User: The target is Activator of Hsp90 ATPase homologue 1/2-like C-terminal domain-containing protein: MTEPLVVRREVQIAAPPATVFAFLTDPEKIMSWMGAEAATEPRPGGLYLIKSVGRRNTARGEFREVIPVHRLAYSFGWEGGEEVPPGSSLIEIDLVDHDGGTLLRMTHSGLPNEGQCAAHARGWTHYLGRLAIAAAGGNPGPDQGAATADT

The starting design is an 80-residue minibinder: SLREYYKRMMLYYRALYKYHFKMTRIYYRLWKEAAADGDTAAAARYYRIYMYYFRKYMKYHDLANKYDRLAYGDEGLYGF

Predicted complex (target, then binder):
């Protein structure tokens, strides 16, 4: 059975969609749950850049679609990497009012193989959990990187 | 040695991009605060300064990453 090369995650977040959207687009807020450095220009063609904590790598992409509060899409990849270089994959996030908060739906597509899907699924599970805490006003604690947590 | 040279260049550009990232964050906040206050002239000035530091950050970040790869290879450069 061939599994689609797609990572899908849903997370219920105890915060309004506008708040969650800010935690996905404002680099100062992004750094509270992911990355040592973040730089974003959330508009079509704008930069998406996250420098990882505890690793030497940088995620880089370009926003494709930004619908304030409701949706964003950006290309995604790892600088210098051969398997998932910048521009090779796409992240899509939809935010829906749900149960007094936000249901976040994420799709990460264009990944080259099942190993990369599994690795990114673990990474996003880790970081979306931290996003949920931060966006709700909590403190997810220091970012220690997903890879160090795995081994 | 050549590896030691690459490490020194990486550290040099890392210091530069760290400084310029710090300045980028300062002027990002000033830009957003001026925009929220409706002070469009100040917001425009802060945006230009933010863009200056942001472009320098990106330049030095790319250089630091180049020398990092030369010094340490590609291990750990991809994925979470």
């Amino acid at each position: 059975m061939t599994e689609p090369l797609v990572v899908r995650r849903e997370v219920q977040i105890a915060a309004p969609p506008a708040t969650v959207f800010a935690f996905l687009t404002d680099p100062e807020k992004i750094m509270s749950w992911m990355g040592a450095e973040a730089a974003t220009e959330p508009r079509p063609g704008g930069l998406y850049l996250i420098k990882s904590v505890g690793r030497r790598n940088t995620a880089r992409g370009e926003f494709r679609e930004v619908i304030p509060v409701h949706r964003l899409a950006y290309s995604f990849g790892w600088e210098g990497g051969e398997e998932v270089p910048p521009g090779s994959s796409l992240i899509e996030i939809d935010l829906v009012d749900h149960d007094g908060g936000t249901l976040l739906r994420m799709t990460h597509s264009g990944l080259p193989n099942e190993g990369q899907c599994a690795a990114h699924a673990r990474g996003w599970t880790h970081y979306l959990g931290r996003l949920a805490i931060a966006a709700a006003g909590g403190n997810p604690g220091p970012d220690q990187g997903a890879a160090t947590a795995d081994t | 040695s050549l590896r030691e040279y690459y490490k020194r260049m990486m550290l040099y550009y890392r210091a530069l991009y760290k400084y310029h990232f710090k300045m980028t964050r300062i002027y990002y906040r000033l830009w957003k605060e001026a925009a929220a206050d409706g002070d469009t002239a100040a917001a425009a000035r802060y945006y230009r300064i933010y863009m200056y530091y942001f472009r320098k950050y990106m330049k030095y970040h790319d250089l630091a990453n180049k020398y990092d790869r030369l010094a340490y290879g590609d291990e750990g450069l991809y994925g979470f």

How does it sit on the target?

Expert: Its first helix lies against target D26, E28, M31 and E37, and its second crosses the strand residues L47, L49 and T58. A tail loop follows target R55 to N57, ending with binder F80 among aromatic side chains. All structures and outcomes here are computed predictions, not laboratory measurements.

User: If we introduce Y28I, should we expect the binder to improve?

Expert: No, expect a decline. On the first helix, binder Y28 hydrogen-bonds to target D26 and rests against D26, P27 and E28. Isoleucine has neither ring nor hydroxyl, which may be why this variant cannot be placed reliably.

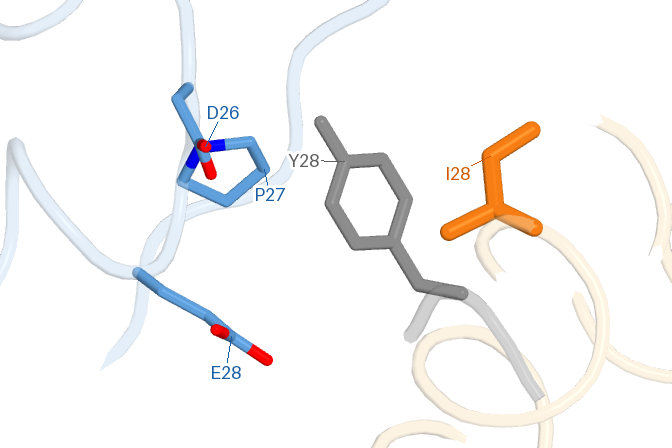
Y28I beside target D26, P27 and E28, with the old side chain gray, the new one orange and target residues blue. Each close-up shows one of several predicted models, with close polar atoms joined by dashes; the text follows the consensus of the predictions, so the two can differ.

User: How would binding shift with Y78I?

Expert: It would probably not shift. In the tail, binder Y78 leans on target W78, while isoleucine only grazes W78 and N57. Binder Y17 also loses contact with target E37. The tyrosine ring at 78 seems to contribute little, and the start remains the best design so far.

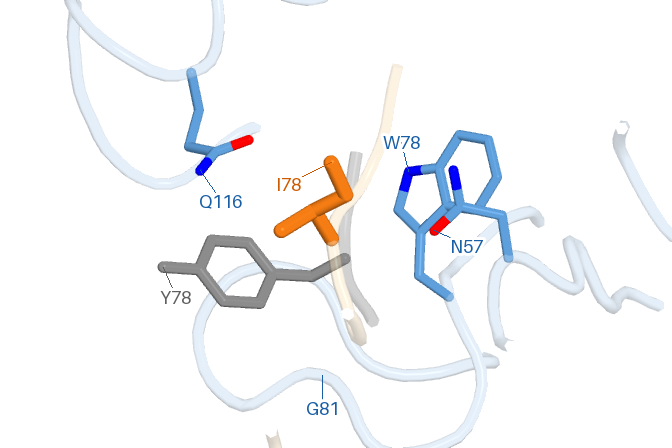
Y78I with target N57, W78, G81 and Q116.

User: Following Y50N and G76Q, how does the binder compare?

Expert: It is predicted to bind comparably, so neither swap is kept. Binder position 50, on the second helix, has no stable target contact either way. Q76 loses the tail glycine's backbone hydrogen bond to target R55. Other contacts come and go, including a new salt bridge from binder D68 to R55, and may balance out.

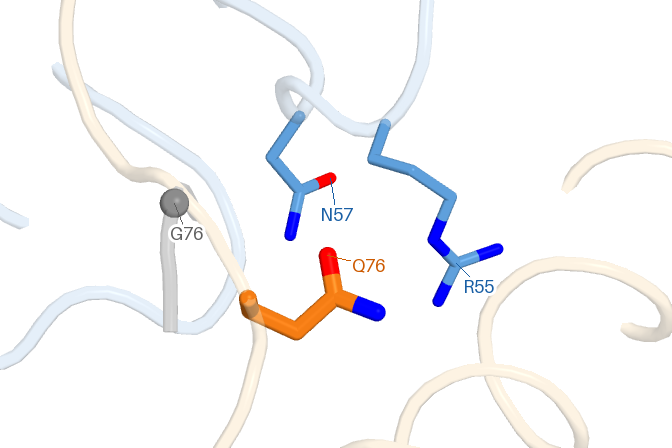
G76Q with target R55 and N57.

User: Should we expect G76N alone to help?

Expert: No, expect no meaningful change. The backbone bond to target R55 disappears again, suggesting that it is dispensable.

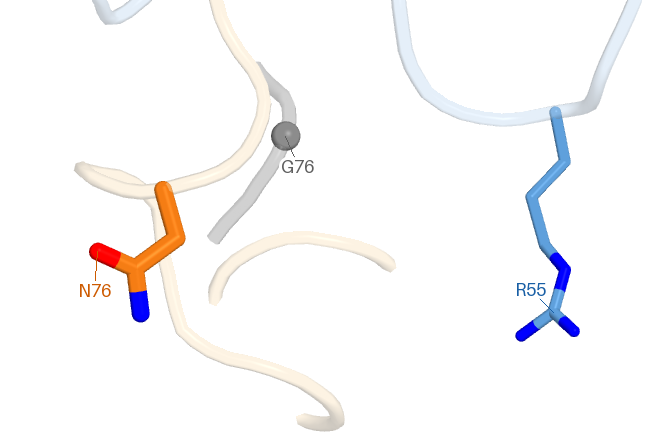
G76N beside target R55.

User: What would F21Y with R69T do to binding?

Expert: It would likely weaken. On the first helix, binder F21 sits against target M31, E37 and A38. Tyrosine keeps only A38, hydrogen-bonding to its backbone, and binder Y28 loses its hold on target D26 and E28. On the second helix, T69 gives up faint contacts with target R56 and G80. The added hydroxyl may displace the first helix, but neither swap is isolated.

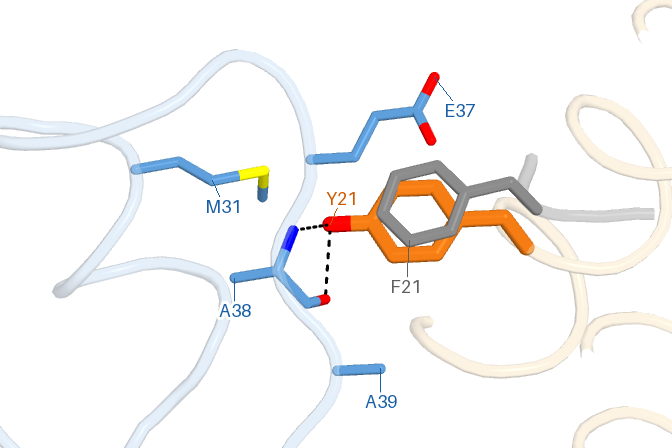
F21Y with target M31, E37, A38 and A39.

User: How does a variant with F21L and L77V compare with the best design so far?

Expert: It is predicted to bind far worse, with no dependable placement. Leucine removes the flat ring beside target M31, and valine shortens a tail side chain that touched target R56. Either could be responsible.

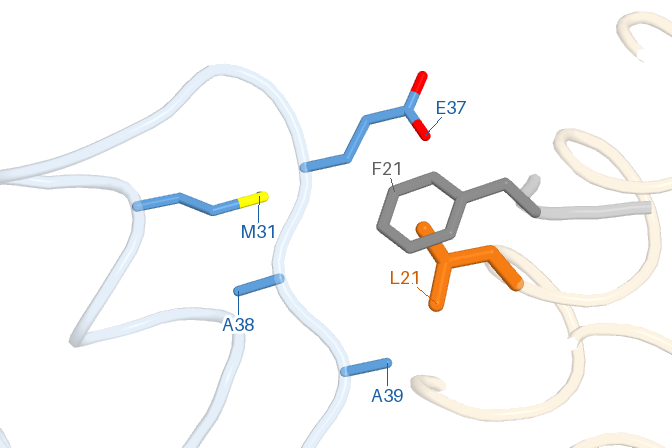
F21L with target M31, E37, A38 and A39.

User: Would F80V improve the binder?

Expert: No, expect a decline. Binder F80 nestles among target W78, H120, G123, W124 and Y127, while its backbone bonds to R55. The variant's position is uncertain, but valine is plausibly too small for this aromatic pocket.

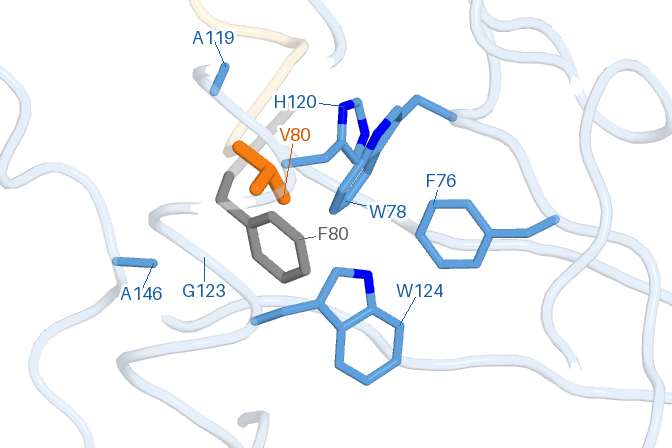
F80V with target F76, W78, H120, G123 and W124.

User: How would binding shift with R25T?

Expert: It would likely weaken sharply. On the first helix, binder R25 forms a salt bridge with target E28 and lies along M31. Threonine offers neither the charge nor the reach, and no reliable bound arrangement emerges.

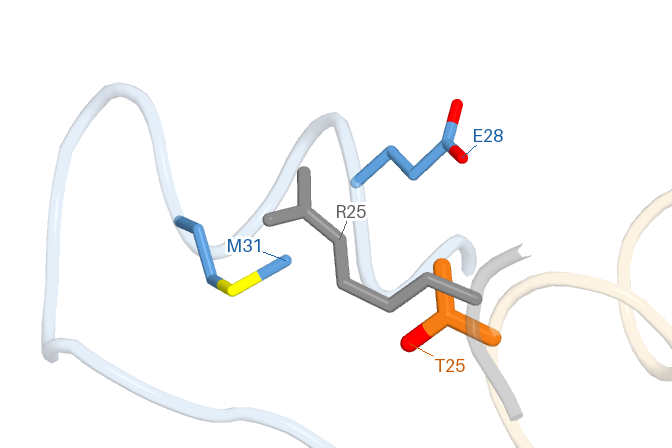
R25T with target E28 and M31.

User: How does the binder fare with Y28F and F80L together?

Expert: Predicted binding is far worse, and the complex is uncertain. F28 lacks the hydroxyl for bonding to target D26, while L80 brings no ring to the pocket around target W124. Both losses may matter, though their shares cannot be separated.

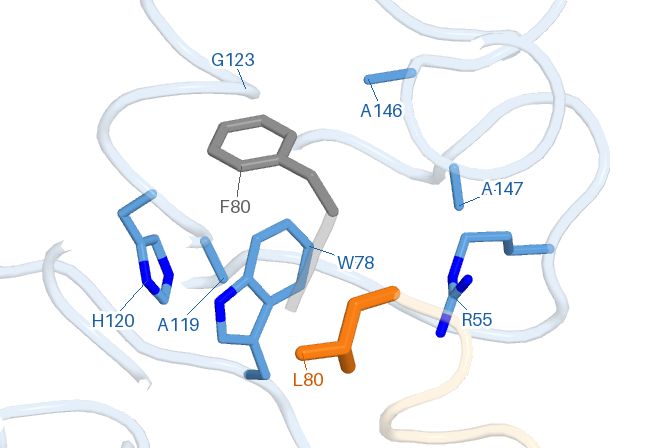
F80L, with the variant laid onto the earlier design's pose, near target R55, W78, H120 and G123.

User: If we introduce R25N, should we expect a gain?

Expert: No, expect a large decline, again without a trustworthy placement. Asparagine is polar but short and neutral. Together with R25T, this suggests that target E28 and M31 favor a long, positive side chain.

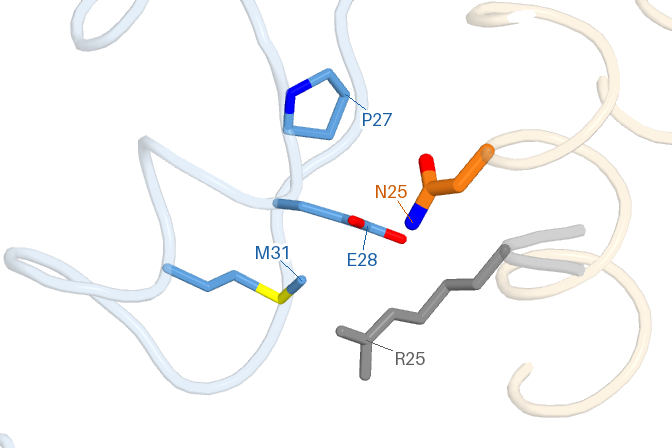
R25N with target P27, E28 and M31.

User: What would happen to binding with D68W?

Expert: It would likely become much weaker. On the second helix, binder D68 touches target R56 and forms a salt bridge with it. Tryptophan removes the charge and adds bulk, and either might explain why the variant has no clear docking position.

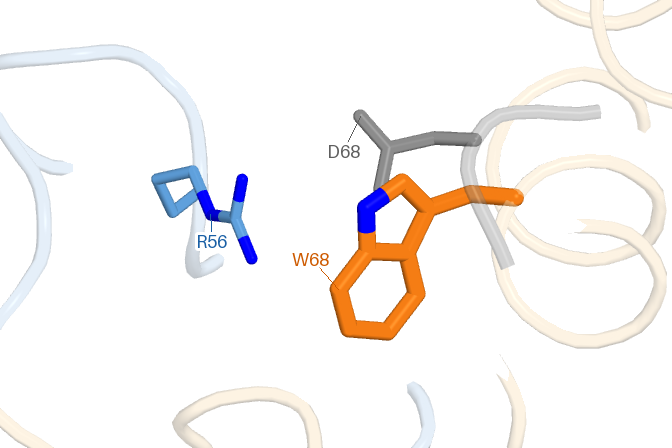
D68W beside target R56.

User: Following Y28A and F54I, how does the binder compare?

Expert: It is predicted to bind worse, so the start is still the best design so far. Alanine removes the ring beside target D26 to E28, and isoleucine replaces a second-helix ring resting on target A39 and L47. The variant is not placed reliably, and neither swap can be singled out.

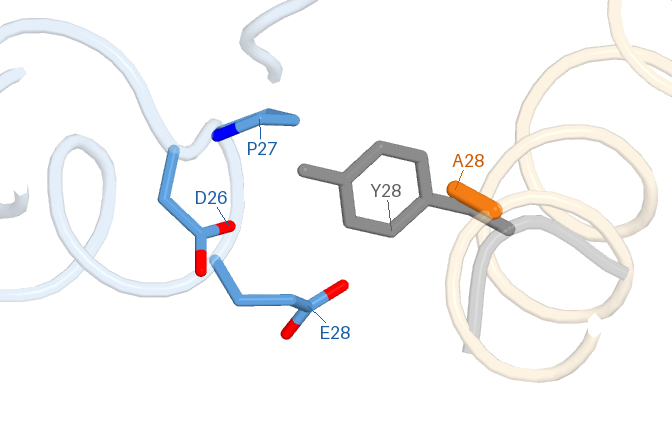
Y28A with target D26, P27 and E28.

User: Should we expect an improvement from Y78D?

Expert: Yes, improvement is expected, and the swap carries forward. Where tyrosine leaned on target W78, binder D78 fits against G81, E83 and V84 and hydrogen-bonds to the backbone of E82, E83 and V84. A small carboxylate suits a loop's backbone NH groups, which may outweigh the nearby negative charge. Binder G76 and L77 also gain backbone bonds to target N57.

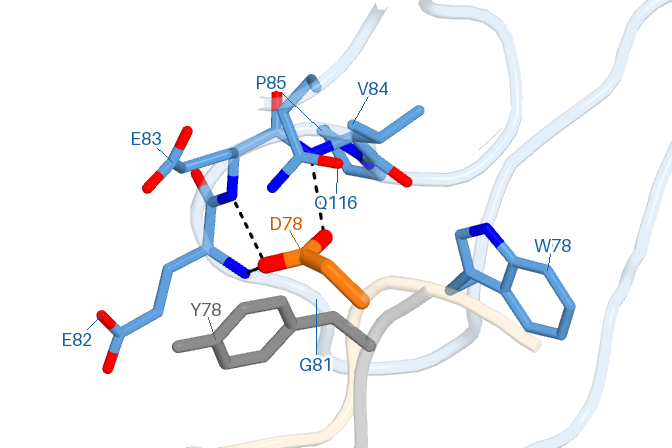
Y78D with target W78 and G81 through P85.

User: How would binding shift if that design took on D74T?

Expert: It would probably strengthen, making this the best design so far. In the tail, binder D74 puts a negative charge near target E82. Threonine instead touches E82 and hydrogen-bonds to it, apparently turning repulsion into attraction.

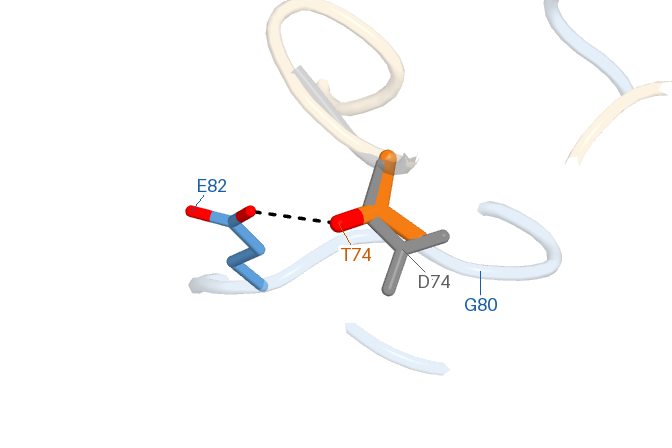
D74T with target G80 and E82.

User: With Y28W added, how does the binder compare?

Expert: It is predicted to bind worse, so Y28 stays. Tryptophan still covers target D26, P27 and E28 but makes no hydrogen bond to D26. Binder Y17, R25 and D68 also lose packing against target E37, E28 and R56, respectively. An aromatic ring alone seems insufficient here.

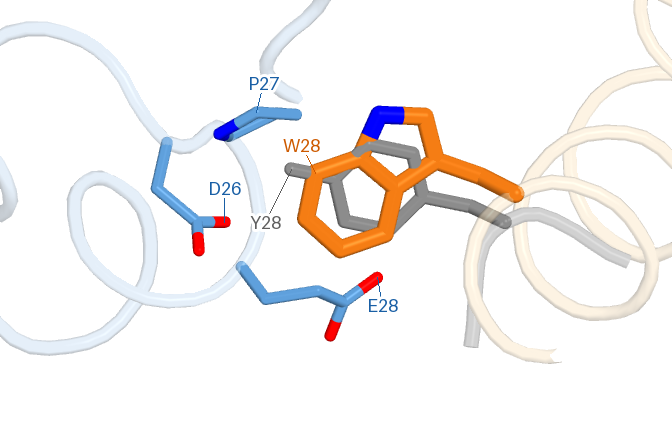
Y28W with target D26, P27 and E28.

User: Would D78L improve the best design so far?

Expert: No, expect a large decline. Leucine only brushes target W78, E82, E83 and Q116, and its side chain cannot replace aspartate's bonds to the loop backbone. Binder G76 and L77 lose their bonds to target N57 too, suggesting that D78, which stays, organizes the tail.

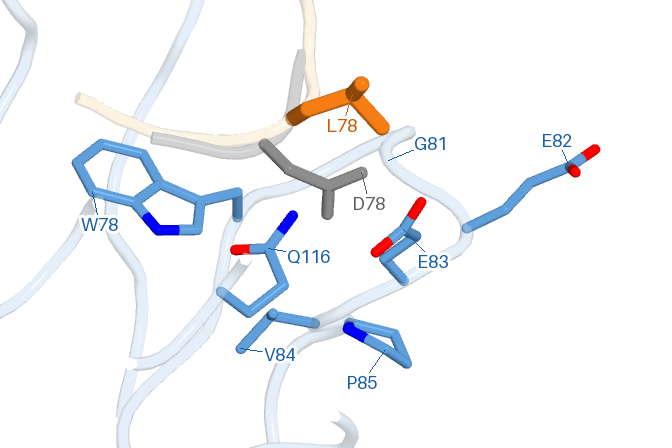
D78L with target W78, G81 through P85, and Q116.

User: How would binding respond to Y17E with T24M?

Expert: It would probably strengthen, and both first-helix swaps carry forward. Binder Y17 rested on target E37 and K51, whereas E17 forms a salt bridge with K51. M24 lightly touches target A38 and A39, where threonine had no stable contact, and binder Y57 and H61 gain packing on target L49. These gains seem to outweigh the costs: binder K18 loses its salt bridge to target E37, and binder E17 and R14 sit near like charges on target E37 and K51. Neither swap can take sole credit.

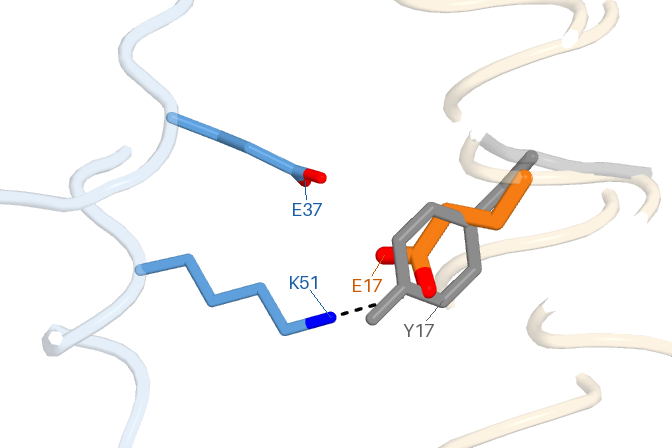
Y17E with target E37 and K51.

User: Following E33A, how does the binder compare?

Expert: It is predicted to bind comparably, and the swap is not kept. Neither glutamate nor alanine at this first-helix position makes lasting contact with the target.

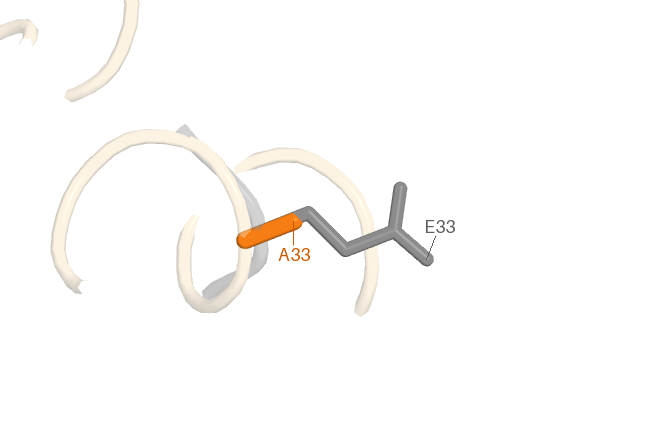
E33A, with no target residue close enough to be drawn.

User: Which design is best overall?

Expert: The one carrying Y17E, T24M, D74T and Y78D, which has a confidently modelled interface and is predicted to bind far better than the start: SLREYYKRMMLYYRALEKYHFKMMRIYYRLWKEAAADGDTAAAARYYRIYMYYFRKYMKYHDLANKYDRLAYGTEGLDGF

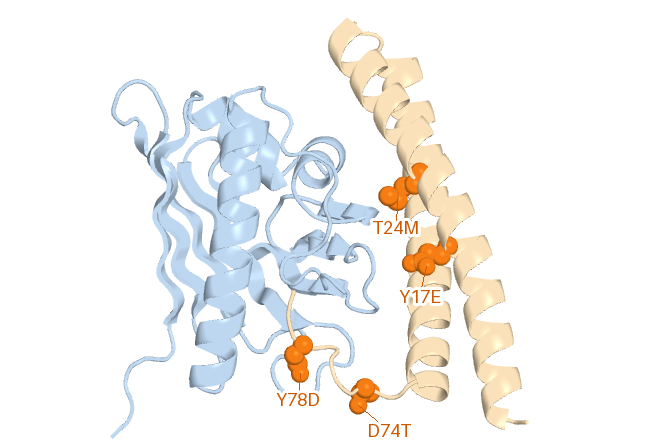
The final complex, with the target pale blue, the binder pale orange and side chains that differ from the start as orange spheres.

User: What does this target want from a binder?

Expert: On the first helix, the predictions favor a long, positive R25 for target E28 and M31, and Y28, whose ring and hydroxyl meet target D26. They also favor keeping F21 against target M31 and placing E17 near target K51, alongside M24, though that evidence comes from paired swaps.

On the second helix, binder F54, Y57, M58 and H61 cover the hydrophobic patch around target L47 and L49, while acidic D68 pairs with target R56. In the tail, the predictions favor a neutral hydrogen-bonding T74 beside target E82, a small carboxylate at 78 for the backbone of target E82 to V84, and F80 in the aromatic pocket.

They disfavor short neutral residues at binder position 25, tryptophan at 28 or 68, loss of the ring at 28 or 80, negative charge at 74, and a hydrophobic replacement for D78. Binder positions 33, 50 and 76 appear tolerant of the swaps tried.